An aspartate in an exposed loop lay at the heart of this site on the target, a cupin type-2 domain-containing protein from Verrucomicrobiota. The binder was an antibody Fv, numbered here sequentially along each chain. All structures and changes in binding came from computation, not from measurement.

Target sequence: MSFLNLEQLPFVGMSYEFAGEKQGAPFSAYIVTAKPGQGPPLHTHPYVEVAFTLEGCATITVGEETHEVNDGGIVVIPANTPHRFVNTGDATLRQIGIHASPRFIQTNLA

Starting Fv: VH: QVQLVQSGAEVKKPGASVKVSCKAFGYTFTDNAIHWVRQAPGQGLEWVGWITPEYGITRYAQKFQGRVTMTRDTSISTAYMELSRLRSDDTAVYYCARGSEELFNALDSWGQGTMVTVSS VL: DIQMTQSPSSVSASVGDRVTIACQASQYVNRRVNWYQQRPGKAPQLLIYKASNLNSGVPSRFSGSGSGTDFTLTINSLQPEDFATYYCQQKYTSTSTFGGGTKLEIK

Folding the sequences together gives this model.
């Protein structure tokens, strides 16, 4: 069992990375702290992702649908489904993206 | 000590453009969004849009899309709102206001307002 | 855009009265509603942020409540300086919307 602080995790781009394989967990997570306009390119994972929007506004594309999500929004992203988000609000976006895999696996499409 | 000081009143003809300035004092200009809100005589508040001064990212109310442009100059801590193809129903006081991150982007400081009159 | 509907549009009241102003959002907005007071000829001033939190310097006779779509502003024991127009605002989506306002007049 480990007690961790967020700042001890790797920070890449706009997210802290919780790699489950390194911590003995069966899943991984991105803890997103995205500035206005930030977001990943369109991509896929070979597993389900669930994104929880805790604070702010994001425009999320899943497959061919695009929606704005806000405080309390939950998005379930099926395996092998192209998706991305962008912070379209005027303040910091805070999200948790739970990946149903102990390893991060990502295929960028753009 | 946060203060927003706006440019003076403007009188314009229909079809012209107007550009209102909003200079910020007493805080780091790039830390907070600037919102623009207008109020026609005897009417309520109408949100126009916001700009993030650090990034220059903007969002506008659907009604103003295509006619409003918000910009800023971070070297002089000043935000601008330009409204084009003016009509008589654009006559209003135009306010700038700061979104306070501590207050979850509520508008905690307002400029004094700029009267824009559109008449032939 | 999310529509914010205030009621009543105006209310007449006396000093010492209790007044409640309602605001209804057309969609879920969590607790992301702010309240502003505007005295004649002045810029608006922030009273309440995030549904129920008093801004610094606002008298305790003001209170806000609500979540989801239904919100209220309550003024207990009206004072002469409280006769003004009150606006709600949603700040939940990437755009924002004000309610139509409630004018509080002396009876």

In the starting model, that aspartate, target Asp90, formed a hydrogen bond with heavy-chain His35 and a salt bridge with light-chain Lys91, while heavy-chain Ala33, Trp50 and Thr52 packed around it. CDR-H2 also covered target Lys35 and Pro36, and the light chain met target Glu68, Asn70 and Asp71.

With heavy-chain Trp50Asn, the binder was predicted to bind far less tightly than the starting design. The indole had rested on target Gly89 and Asp90, a surface that a small amide could hardly cover. The mutant could not be placed reliably on the target, so its new contacts were unknown.

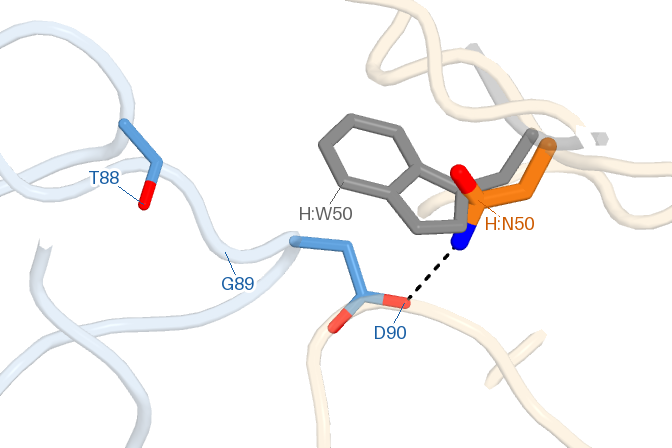
Heavy-chain Trp50Asn near target Thr88, Gly89 and Asp90, with the old side chain gray, the new one orange and target residues blue. These views use one predicted model apiece and draw its polar contacts as dashes; some don't hold up in repeat predictions, and the text doesn't count them.

Heavy-chain Tyr55Asn, applied to the starting design, yielded a tighter predicted binder and became the best design so far. The tyrosine had lain against target Lys35 and Pro36, whereas asparagine hydrogen-bonded to the Pro36 backbone. Heavy-chain Glu54 gained a salt bridge to target Lys35, although light-chain Ser94 lost its backbone hydrogen bond to target Glu68. A short polar side chain seemed to suit this loop better than a bulky ring.

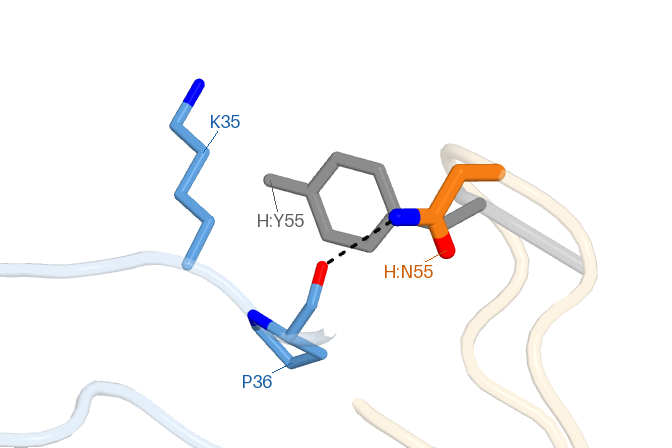
Heavy-chain Tyr55Asn beside target Lys35 and Pro36.

The heavy-chain Thr52Asp/Asn105Gln mutant was dropped, with worse predicted binding. Gln105 settled against target Asp90 and Ala91, which asparagine had only grazed, but Asp52 kept threonine's contact with target Pro36 while losing that with Asp90. Repulsion between the carboxylates was plausible, though neither replacement was tested alone.

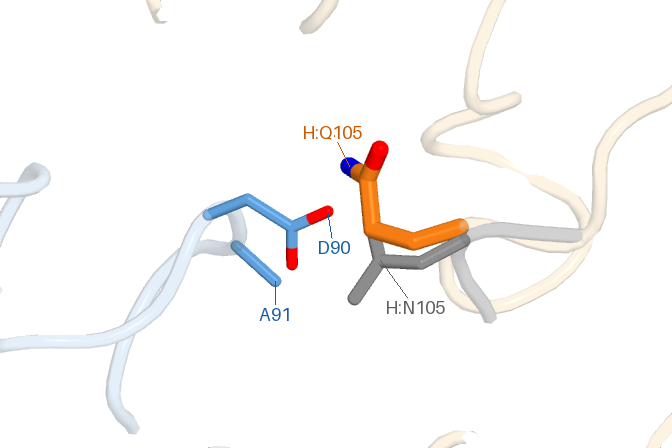
Heavy-chain Asn105Gln beside target Asp90 and Ala91.

With heavy-chain Trp50Pro, the binder was predicted to bind less tightly. Proline still touched target Asp90 but no longer Gly89, and heavy-chain Ala33 and Thr52 lost their packing against that aspartate. New hydrogen bonds, from heavy-chain Asn105 to the target Asp90 backbone and from light-chain Asn30 to target Asp71, apparently could not make up for the missing indole.

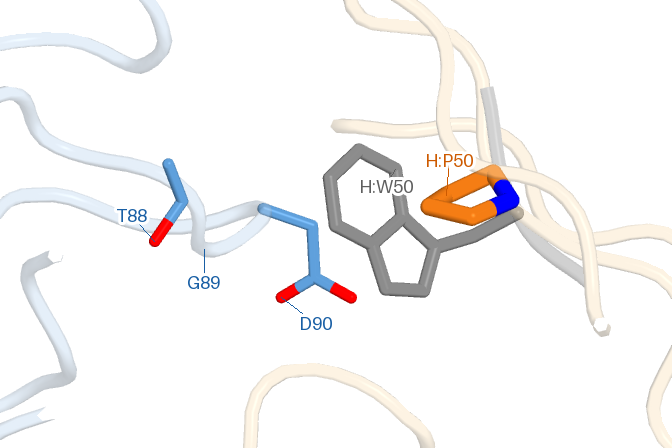
Heavy-chain Trp50Pro with target Thr88, Gly89 and Asp90.

Heavy-chain Glu54Asp yielded a binder computed to be about equivalent to the best design so far, and was not kept. The shorter acid scarcely reached target Lys35, giving up the salt bridge, and light-chain Tyr92 lost its hydrogen bond to the target Asp71 backbone. Salt bridges often add little where water competes for the charges, which may have applied here.

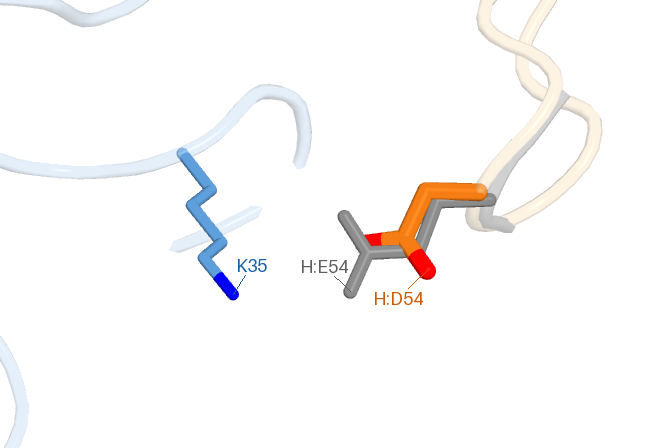
Heavy-chain Glu54Asp beside target Lys35.

The heavy-chain Glu54Arg/Arg59Glu mutant was one to drop, predicted to bind far worse. Arg54 made only glancing contact with target Lys35 in place of the salt bridge, and Glu59 lost the hydrogen bond that arginine had made to the target Thr88 backbone. Since losing that bridge had been tolerated before, the cost may have come from putting like charges together, from the change at heavy-chain position 59, or from both.

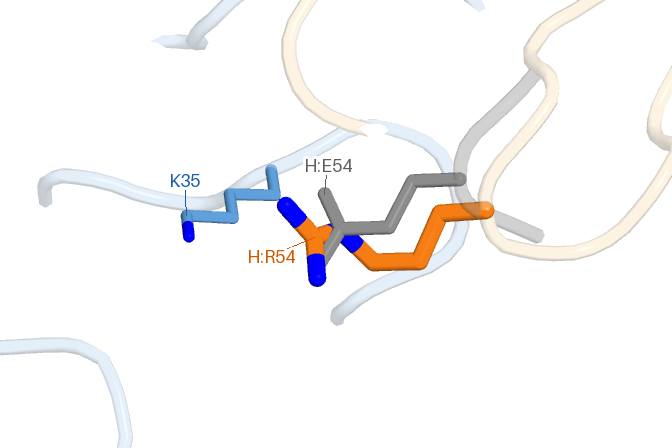
Heavy-chain Glu54Arg beside target Lys35.

With light-chain Tyr92Phe, the modelled binder held the target about as tightly, and tyrosine stayed. Phenylalanine preserved the packing on target Asn70 and Asp71 and the main-chain hydrogen bond to Asn70, losing only the bond to the Asp71 backbone. The hydroxyl therefore seemed dispensable.

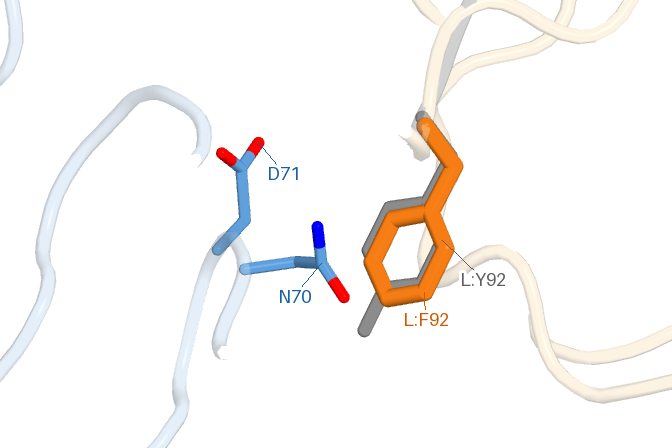
Light-chain Tyr92Phe with target Asn70 and Asp71.

Heavy-chain Thr52Val/Asn105Arg yielded a tighter predicted binder, and both replacements were carried forward. Valine, shaped like threonine but nonpolar, kept the contacts with target Pro36 and Asp90, while arginine lay against target Ala91, which asparagine had merely brushed. Heavy-chain Glu101 also gained packing on that alanine, and light-chain Asn30 a hydrogen bond to target Asp71. A positive charge may have suited this acidic surface, but the gain belonged to the pair.

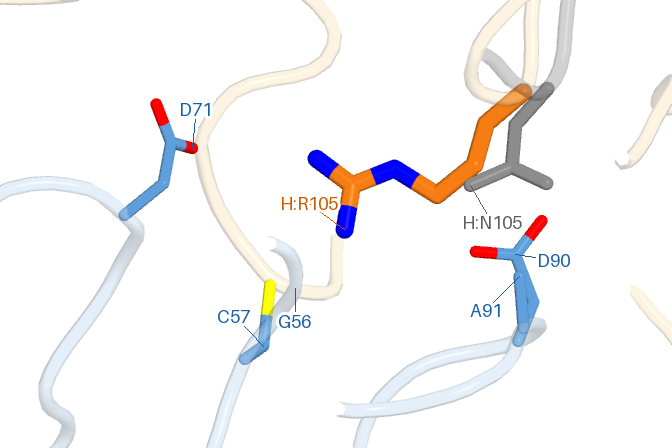
Heavy-chain Asn105Arg among target Gly56, Cys57, Asp71, Asp90 and Ala91.

The heavy-chain Glu101Arg mutant was discarded for weaker predicted binding. Glutamate had packed against target Ala91 and hydrogen-bonded to both the backbone and side chain of target Thr92. Arginine made no lasting contact, so the loss could have reflected the packing, the hydrogen bonds or the reversed charge.

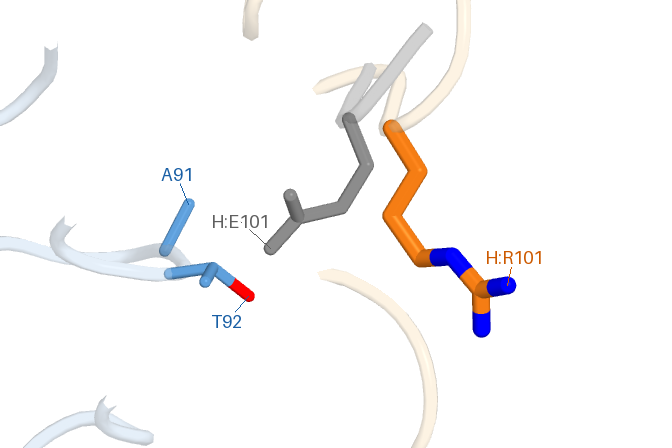
Heavy-chain Glu101Arg with target Ala91 and Thr92.

With heavy-chain Gly99Leu, the binder was predicted to bind more tightly, making this the best design so far. Glycine had offered no consistent contact, whereas leucine reached from CDR-H3 to press against target Asp90. It probably filled spare room beside the aspartate: even a charged residue can benefit from nonpolar packing when its polar partners remain. Heavy-chain Phe104 lost its contact with target Glu55 along the way.

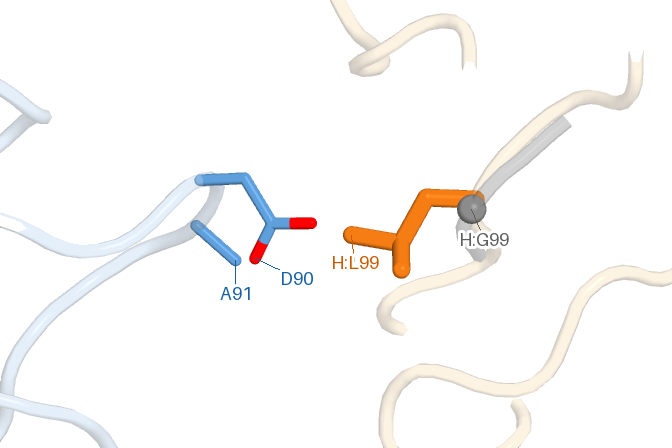
Heavy-chain Gly99Leu beside target Asp90 and Ala91.

Heavy-chain Trp50Ser/light-chain Thr93Lys, applied to this binder, yielded a looser one in the predictions. Serine traded the indole's packing on target Gly89 and Asp90 for a hydrogen bond to Asp90, while lysine, like threonine, only skimmed target Cys57, Glu68 and Asn70. Salt bridges appeared from heavy-chain Arg105 to target Asp71 and from light-chain Arg32 to target Glu55, but light-chain Ser94 left target Cys57. The earlier tryptophan mutants made the lost ring a likely cause, without clearing the lysine.

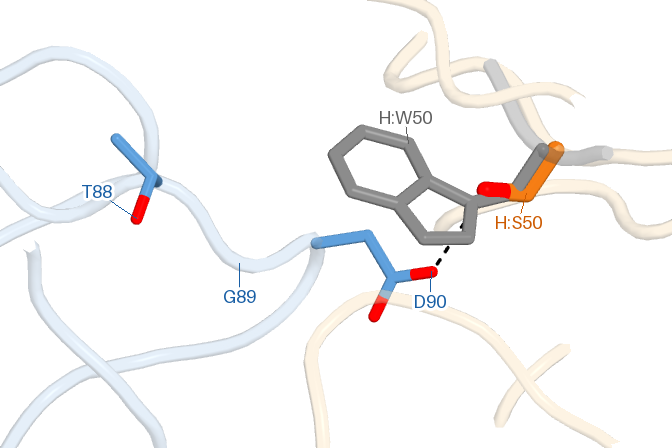
Heavy-chain Trp50Ser with target Thr88, Gly89 and Asp90.

The heavy-chain Glu101Asn/Arg105Ser mutant was dropped, as it was computed to bind worse. In the best design so far, both original residues touched target Ala91 and hydrogen-bonded to target Thr92, and Arg105 also formed a salt bridge with target Glu55. Neither shorter side chain stayed in contact, and light-chain Asn30 lost its bond to target Asp71. This part of CDR-H3 seemed to need reach.

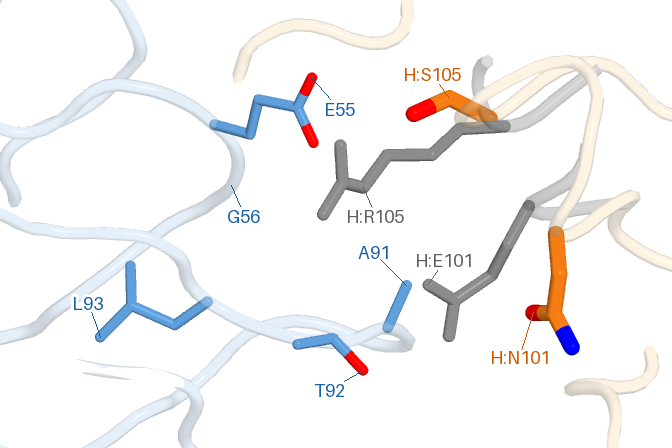
Heavy-chain Glu101Asn/Arg105Ser among target Glu55, Gly56, Ala91, Thr92 and Leu93.

With heavy-chain His35Asn/light-chain Asn30His, predicted binding was about as tight, and the pair was not adopted. Heavy-chain Asn35 preserved the hydrogen bond to target Asp90, while light-chain His30 packed against target Asp71 instead of hydrogen-bonding to it. Heavy-chain Trp50 gained contact with target Thr88, and heavy-chain Arg105 a salt bridge to target Asp71. Small gains and losses may have cancelled.

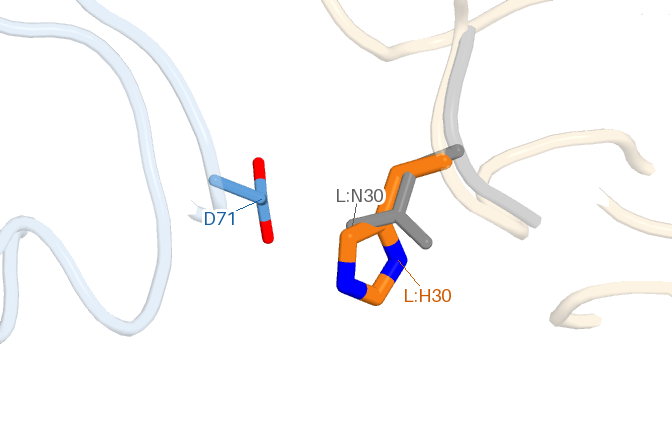
Light-chain Asn30His beside target Asp71.

Light-chain Tyr92Phe, applied now to the updated design, again yielded a roughly equivalent predicted binder and was left out. The ring still lay on target Asn70 and Asp71. The hydrogen bond to the Asp71 backbone disappeared, as did the bond from light-chain Asn30 to that residue, at no evident cost.

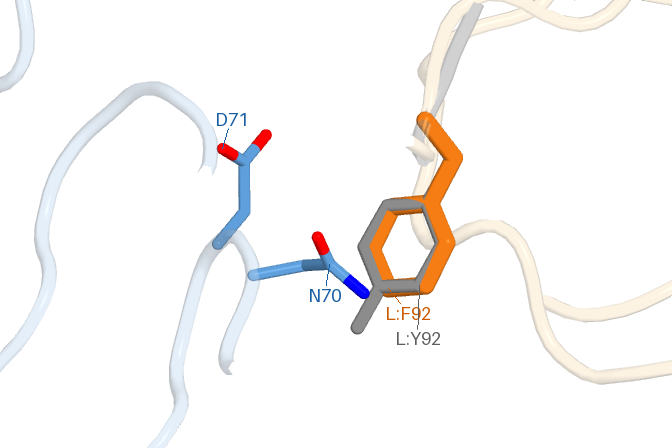
Light-chain Tyr92Phe beside target Asn70 and Asp71.

The heavy-chain Glu101Met mutant brought no clear gain or loss in predicted binding, so glutamate stayed. Methionine kept the packing on target Ala91 without the hydrogen bonds to target Thr92. Arginine and asparagine had both lost that packing in poorer mutants, suggesting that covering the alanine mattered more than bonding to the threonine.

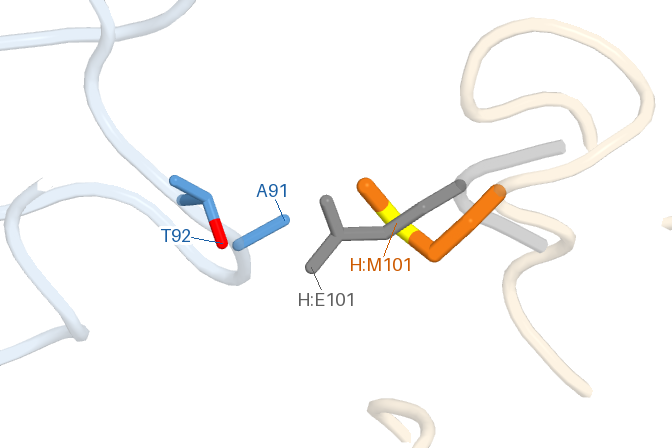
Heavy-chain Glu101Met with target Ala91 and Thr92.

With light-chain Thr93Pro, the binder was predicted to bind less tightly. Threonine had hardly met the target, whereas proline nestled against target Gly56, Cys57 and Asn70, and heavy-chain Arg59 gained a salt bridge to target Glu68. However, light-chain Arg32 and Tyr92 lost their packing on target Asp71, and light-chain Ser94 its packing on target Cys57. Proline's restricted backbone may have shifted CDR-L3 at its neighbours' expense.

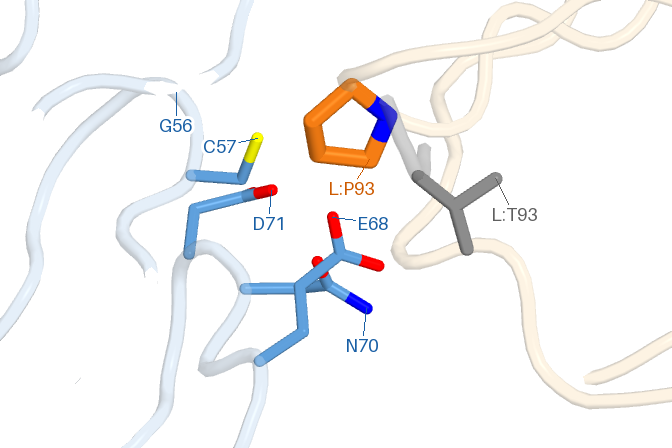
Light-chain Thr93Pro among target Gly56, Cys57, Glu68, Asn70 and Asp71.

The best design overall carried heavy-chain Thr52Val/Tyr55Asn/Gly99Leu/Asn105Arg with an unchanged light chain, and was predicted to bind far better than the start.

Final Fv: VH: QVQLVQSGAEVKKPGASVKVSCKAFGYTFTDNAIHWVRQAPGQGLEWVGWIVPENGITRYAQKFQGRVTMTRDTSISTAYMELSRLRSDDTAVYYCARLSEELFRALDSWGQGTMVTVSS VL: DIQMTQSPSSVSASVGDRVTIACQASQYVNRRVNWYQQRPGKAPQLLIYKASNLNSGVPSRFSGSGSGTDFTLTINSLQPEDFATYYCQQKYTSTSTFGGGTKLEIK

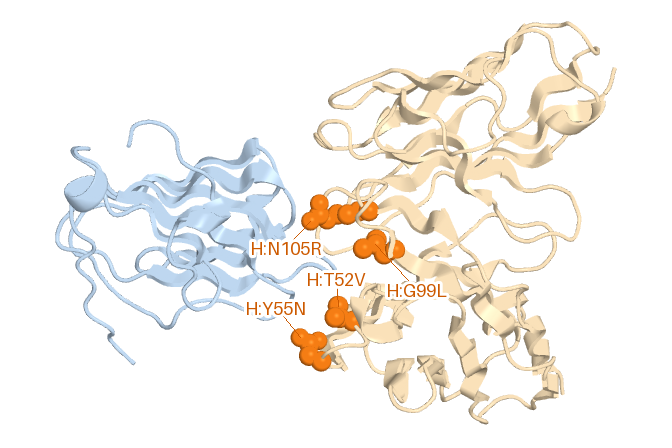
The whole final complex, with the target pale blue, the binder pale orange and side chains that differ from the start as orange spheres.

The predictions favored a binder that enclosed target Asp90, with a broad tryptophan ring at heavy-chain position 50, leucine at 99, alanine at 33 and a hydrogen-bond donor at 35, while light-chain Lys91 supplied the countercharge. Around that core, they favored a small amide at heavy-chain position 55 for the target Pro36 backbone, heavy-chain Val52 and Arg105 as a pair, and glutamate or methionine at heavy-chain position 101 to cover target Ala91. At target Asp71, light-chain Arg32 provided a salt bridge, and either tyrosine or phenylalanine served at light-chain position 92.

They disfavored shrinking heavy-chain Trp50, arginine at heavy-chain position 101 and proline at light-chain position 93. Among heavy-chain pairs, they disfavored Asp52 with Gln105, reversed charges at 54 and 59, and short side chains at 101 and 105. Added polar contacts did not rescue predicted binding in the mutants that gave up packing around target Asp90 or Asp71.